User: What surface does the binder cover on this target, an AraC effector-binding domain-containing protein from Kandleria?

Expert: It covers a patch of helices, strands and loops where aromatic side chains mix with polar and acidic ones. The binder, a 63-residue minibinder, meets it mostly with strands and loops. Every structure and binding outcome here is computed rather than measured.

User: The target sequence is: MDYQVKNHQHFHLIGIRIDINVDLAFKEIPQFWNDFNKKMNSDPTFKEYVLHNEIGTYGVTINDEENMNLIHYYIAGIKKSDFLYEGIEELHLEDSLWAHFPTKGSYPACLQTLNYKIYSEWFPHSDYTFHYDASIEYLPYGNRQKDDYQCELWIPVIKKN

The starting binder is: MSLVVADREIELDNARRRIVVWAERDDDGRLVLKAALFALSPDGRFVSFRGLSDERVRELLRR

Here is the predicted structure of the unmutated complex.
């Protein structure tokens, strides 16, 4: 399994958030992306802000600390603007090493397959363990429905002794 | 070195989940459990996951 570990400090993202019961994530996350894309395509000022900050290249999942059935999902980008557009939130991710797992295939199926393999194959045999309860779908701009689409899963990790 | 000790479907809070459990050694050389807990779509695809540390894993497996 291909992977690369990188250090991310001062990891400052901006985007829009939805709070979802995990049992509904299979339909509510795709709907959230659809609503985002519709707004971007109908509002030129919002689109300019989105493209400048590359909002939509990060799908971030933060697992709720108290409710195991709740996730906080962000459609985000790395903050480049010095101001916040209306409705845009900040997300500051804790400093960490992150394991980056590249894959190829139609989104989201390619990442769902990769996700299972990371935890069933990679973590059990690696020199790393997971750090805090988050994950990133790294989704470069492009046609996500193509079979040759390239994207990544990122997991925060700690190196074992 | 780590070893997968379980990989199975479970029911948690009346919902389908998949859990993968493995063992790791901590900094003191003690054997501890880690897990990933996956939520599933109605057609069985993995749609989200959560990492679990030793204390939480042992609690879930005891049930």
């Amino acid at each position: 399994m291909d992977y690369q570990v990188k250090n991310h400090q001062h990891f400052h993202l901006i985007g829009i958030r939805i709070d979802i019961n995990v049992d509904l994530a299979f339909k509510e996350i795709p709907q959230f992306w659809n609503d985002f894309n519709k707004k971007m395509n109908s509002d030129p000022t919002f689109k300019e802000y989105v493209l400048h900050n590359e909002i939509g290249t990060y799908g971030v999942t933060i697992n709720d600390e108290e409710n195991m059935n709740l996730i906080h999902y962000y459609i985000a980008g790395i903050k480049k603007s010095d101001f916040l557009y209306e409705g845009i939130e900040e997300l500051h991710l804790e400093d960490s090493l992150w394991a980056h797992f590249p894959t190829k295939g139609s989104y989201p199926a390619c990442l769902q397959t990769l996700n299972y393999k990371i935890y069933s194959e990679w973590f059990p045999h690696s020199d790393y363990t997971f750090h805090y309860d988050a994950s990133i779908e790294y989704l470069p701009y492009g046609n996500r429905q193509k079979d040759d689409y390239q994207c990544e899963l990122w997991i925060p990790v700690i190196k074992k002794n | 070195m780590s070893l997968v000790v379980a990989d199975r479907e479970i029911e948690l809070d009346n919902a389908r989940r998949r859990i993968v459990v493995w063992a790791e050694r901590d900094d003191d050389g003690r054997l501890v459990l880690k897990a990933a807990l996956f939520a599933l779509s109605p057609d069985g695809r993995f749609v989200s996951f959560r990492g679990l540390s030793d204390e939480r894993v042992r609690e879930l497996l005891r049930r």

Each trial is compared with the current lead, initially this binder. Before I put L37N on the order sheet, does it hurt binding?

Expert: Yes, predicted binding suffers. Binder Leu37, in the third strand, only grazes target Met68, as does asparagine, so the contacts don't explain the loss. Asparagine may suit the strand less well.

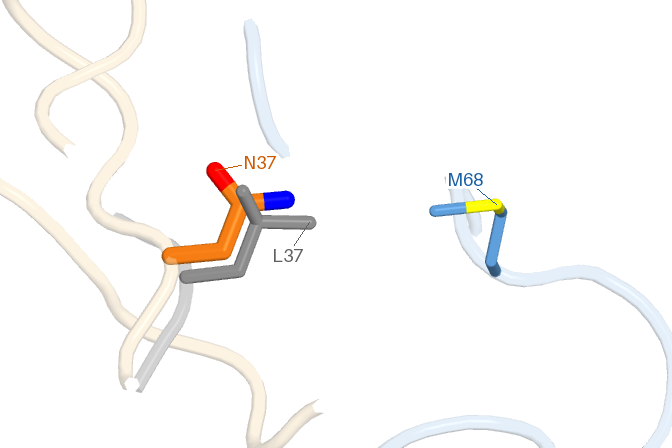
L37N near target Met68, with the old side chain gray, the new one orange and target residues blue. These views use one predicted model apiece and draw its polar contacts as dashes; the description keeps to bonds found in a majority of the models.

User: Would A15R make a stronger or a weaker candidate?

Expert: Neither; it is predicted to be equivalent. Binder Ala15, in the second strand, hardly reaches target Asp23. Arginine forms a salt bridge with Asp23 and rests against it and target Asn69. Binder Asp13 loses its hydrogen bond to Asn69, however, which may offset the gain.

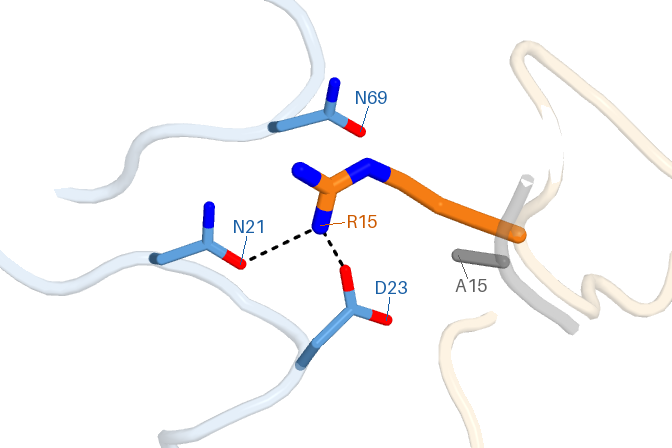
A15R with target Asn21, Asp23 and Asn69.

User: Is it true that R17Q would leave binding unaffected?

Expert: No, binding is expected to drop. Binder Arg17, on the same strand, makes a salt bridge with target Asp23 and a hydrogen bond to target Asn69. The shorter, neutral glutamine loses both and just brushes target Val22, suggesting that charge and reach matter here.

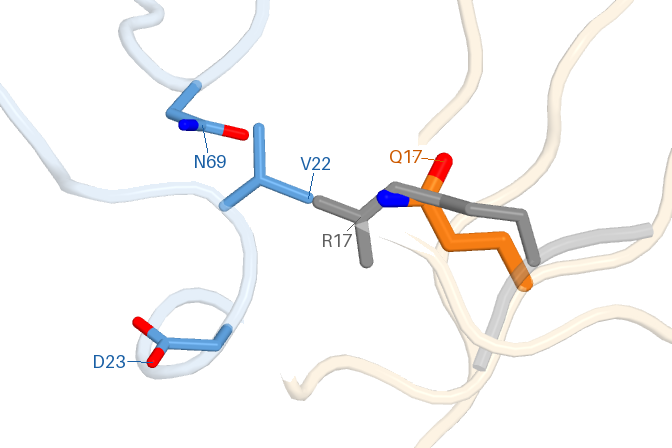
R17Q with target Val22, Asp23 and Asn69.

User: What does R50S do to affinity?

Expert: It leaves predicted affinity about the same. Binder Arg50, in the fourth strand, lies against target Asn63 and Met68, hydrogen-bonds to the backbone of target Asp64, Asn67, Met68 and Leu70, and forms a salt bridge with target Asp133. Serine trades all this for a hydrogen bond to Asp133, while binder Phe49 shifts toward target Val22 and Met68. Those new contacts may compensate.

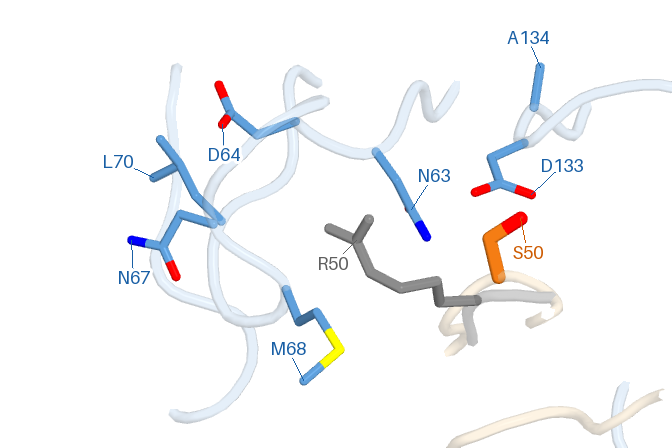
R50S with target Asn63, Asp64, Asn67, Met68, Leu70 and Asp133.

User: Would ordering D27P cost me any binding?

Expert: No, it is essentially neutral in the prediction. Binder Asp27, in a loop, hydrogen-bonds to Asn161, the last residue of the target sequence. Proline gives up that bond and makes only glancing contact, so the bond probably contributes little.

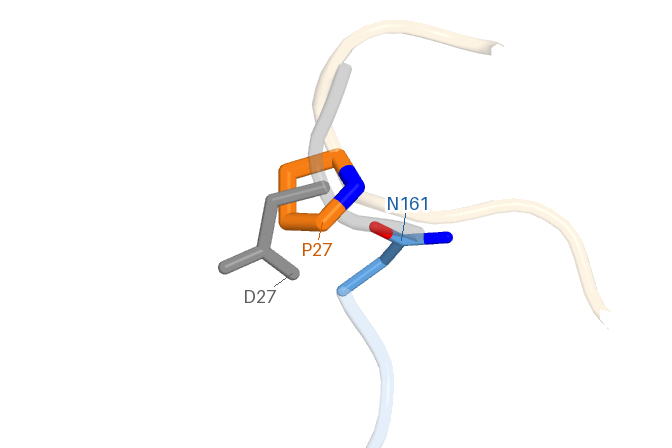
D27P with target Asn161.

User: Is G51N a stronger or a weaker candidate?

Expert: Stronger, by prediction, and it becomes the current lead. Binder Gly51, in the fourth strand, offers only a backbone hydrogen bond to target Asp133. Asparagine keeps it, hydrogen-bonds to target Tyr119, and settles against Tyr119 and target Phe130. A polar side chain seems to make use of space that glycine leaves empty.

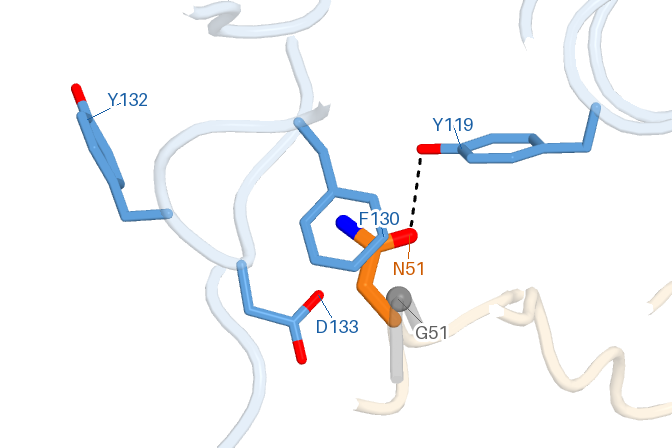
G51N with target Tyr119, Phe130 and Asp133.

User: With Asn51 in place, would V20A leave binding unchanged?

Expert: No, predicted binding falls. Binder Val20, in the second strand, sits against Ser120 on a target helix. Alanine scarcely reaches Ser120 or target Tyr119, so the smaller side chain probably loosens the fit.

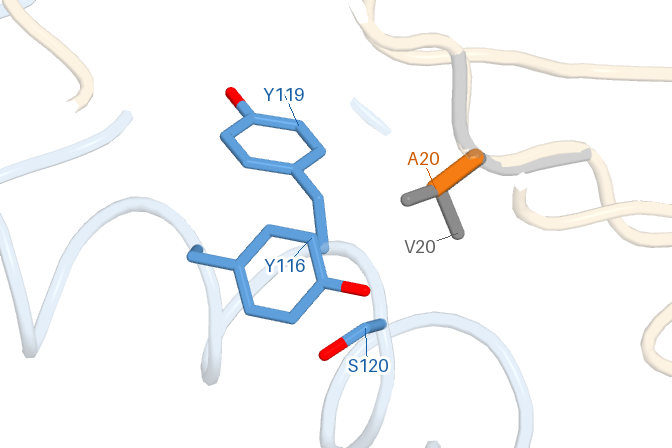
V20A with target Tyr116, Tyr119 and Ser120.

User: How does N51R affect affinity?

Expert: Computed affinity stays about level, so the current lead keeps Asn51. Arginine retains the contacts with target Tyr119, Phe130 and Asp133, adding a salt bridge to Asp133 and a hydrogen bond to the backbone of target Ala134. But binder Phe49 loses contact with target Ser135 and Ile155, perhaps the price of a bulkier neighbor.

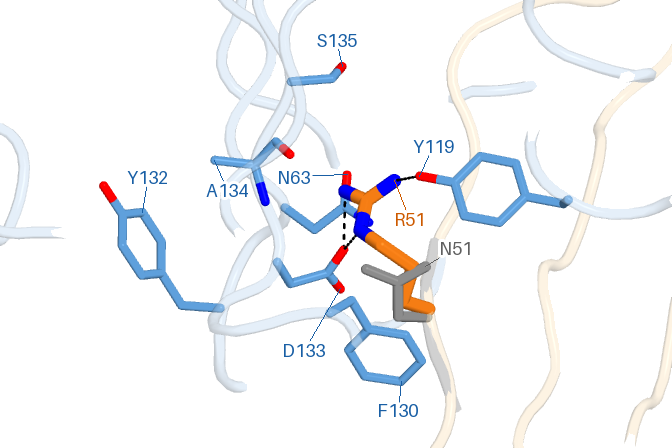
N51R with target Tyr119, Phe130, Asp133 and Ala134.

User: Before R50Q goes on the order sheet, does it harm binding?

Expert: Yes, it is predicted to weaken binding. Glutamine stays against target Asn63 and Met68 but loses arginine's hydrogen bonds to the backbone of target Asp64, Asn67 and Met68. Unlike serine, it gains no bond to target Asp133. That might explain the difference, though the serine trial had glycine at binder position 51.

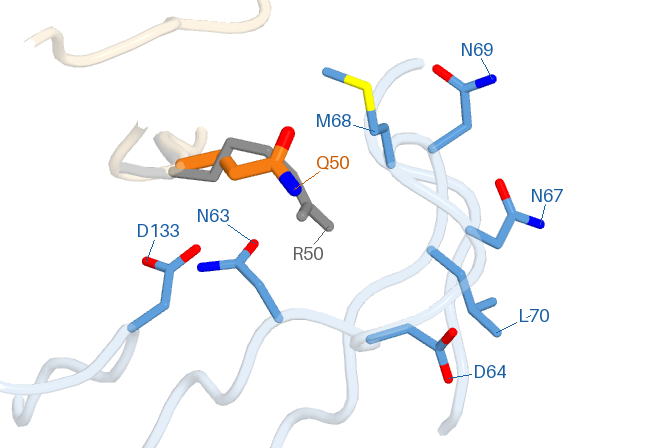
R50Q with target Asn63, Asp64, Asn67, Met68 and Asp133.

User: Would R56Y be the stronger or the weaker candidate?

Expert: Weaker, the prediction suggests. Binder Arg56, in the helix, leans on target Met68, and so does tyrosine. The contacts don't account for this result.

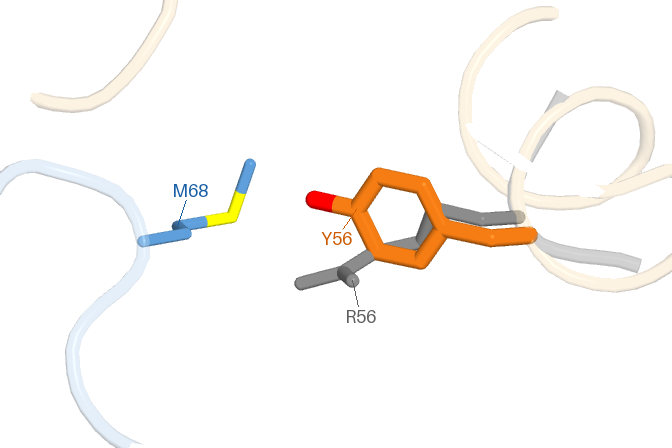
R56Y with target Met68.

User: Is binding indifferent to K34Y?

Expert: No, modelled binding drops. Binder Lys34, in the third strand, lies against target Phe130, as does tyrosine. Elsewhere, binder Glu24 swaps its hydrogen bond to target Thr129 for a salt bridge with target Lys160, and binder Ser2 loses a backbone hydrogen bond to target Pro124. The rigid ring may disturb this edge of the interface.

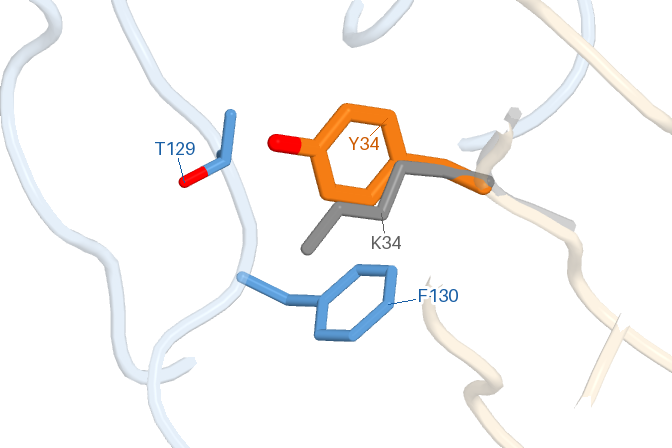
K34Y with target Thr129 and Phe130.

User: What does F38E do to affinity?

Expert: It reduces predicted affinity sharply. Binder Phe38, in the third strand, nestles against Asn115, Tyr116 and Tyr119 on a target helix. Glutamate finds no stable contact, and binder Asp7 also loses its hold on Tyr116. This aromatic surface likely favors a large nonpolar partner over a charge that is costly to bury.

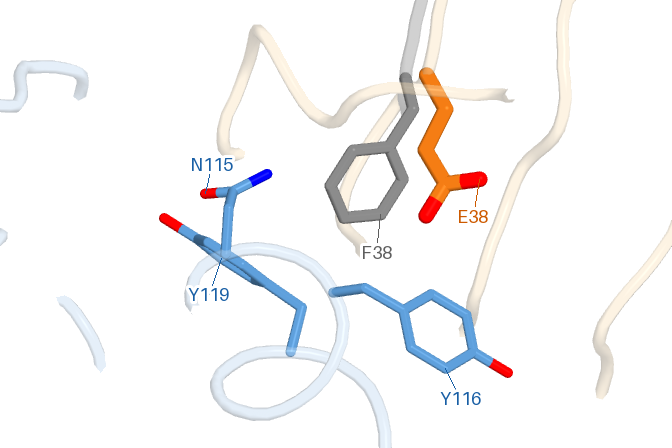
F38E with target Asn115, Tyr116 and Tyr119.

User: If I order R50V, does binding take a hit?

Expert: Yes, it is expected to suffer. Valine still touches target Asn63 and Met68, but its side chain cannot hydrogen-bond to the target's loop backbone, and binder Arg56 loses contact with Met68. Across the variants at position 50, a side-chain hydrogen bond to the target seems to matter: arginine and serine make one, while glutamine and valine don't.

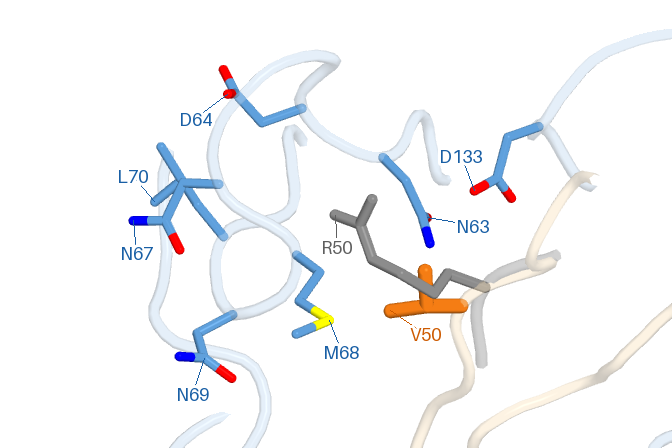
R50V with target Asn63, Asp64, Asn67 and Met68.

User: Does R18H give a stronger or a weaker candidate?

Expert: A stronger one, as predicted, and it becomes the current lead. Binder Arg18, in the second strand, only skims target Tyr116, and histidine does the same. The contacts offer no explanation, so any benefit may be indirect.

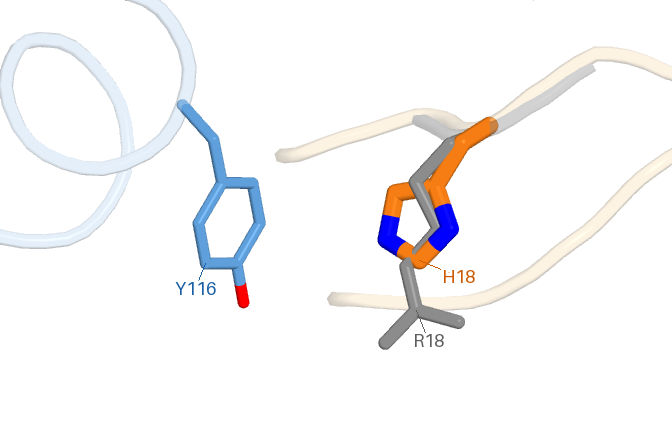
R18H with target Tyr116.

User: With Asn51 and His18 both present, would A15R leave binding unaffected?

Expert: Yes, it is again predicted to be essentially unaffected, and Ala15 stays. Where alanine hardly reaches target Asp23, arginine once more forms a salt bridge and lies against Asp23 and target Asn69. This time no contact is lost elsewhere, so the added bridge seems simply worth little, perhaps because binder Arg17 already pairs with Asp23.

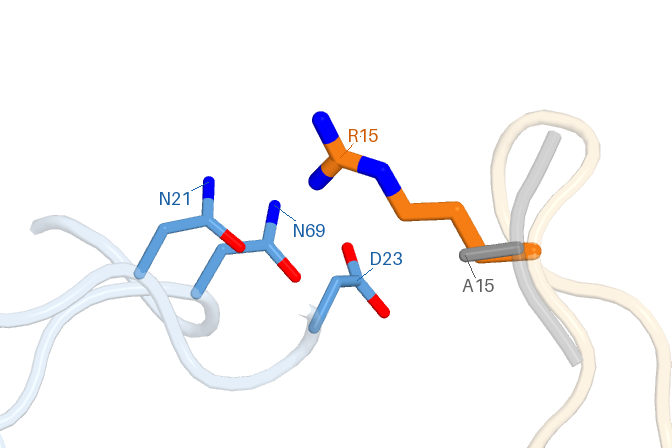
A15R with target Asn21, Asp23 and Asn69.

User: And what does F49N do to affinity?

Expert: It leaves computed affinity about where it is, and Phe49 stays. In the binder's fourth strand, that ring contacts target Asn115, Tyr119, Ser135, Leu153 and Ile155. Asparagine keeps the Tyr119 contact and the backbone hydrogen bond to target Asn63, and adds a hydrogen bond to Asn115, which may make up for the lost packing.

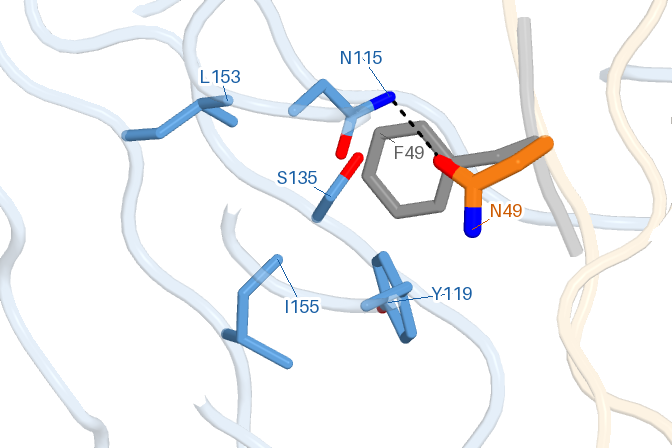
F49N with target Asn115, Tyr119, Ser135, Leu153 and Ile155.

User: Which design comes out best overall?

Expert: The one carrying G51N and R18H. It is predicted to bind far better than the starting binder, with a confidently modelled interface.

Its sequence is: MSLVVADREIELDNARRHIVVWAERDDDGRLVLKAALFALSPDGRFVSFRNLSDERVRELLRR

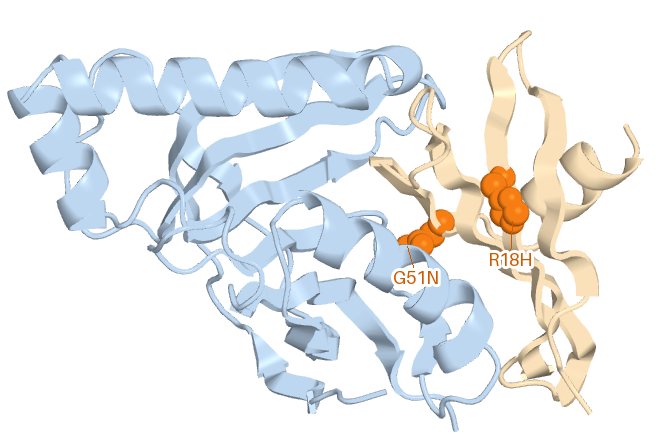
The final complex, with the target pale blue, the binder pale orange and the side chains changed by G51N and R18H as orange spheres.

User: What does this target want from a binder?

Expert: The predictions favor an aromatic ring at binder position 38, against target Asn115, Tyr116 and Tyr119, and valine's bulk at 20, against target Ser120. They favor a hydrogen-bonding side chain at 51, asparagine or arginine, reaching target Tyr119 and Phe130, and arginine at 17 to pair with target Asp23. Position 50 does best with a side chain that bonds to the target's loop backbone or Asp133. Histidine at 18, leucine at 37 and arginine at 56 are preferred for unclear reasons.

Binder Trp22 also contacts the target's aromatic patch, and binder Pro42 and Val47 cover target Phe26, but no trial tests them. Positions 15, 27 and 49 tolerate the mutations tried, and extra salt bridges from 15 or 51 bring no predicted gain. The predictions argue against alanine at 20, tyrosine at 34 or 56, glutamine at 17, glutamine or valine at 50 and, most strongly, glutamate in place of the ring at 38.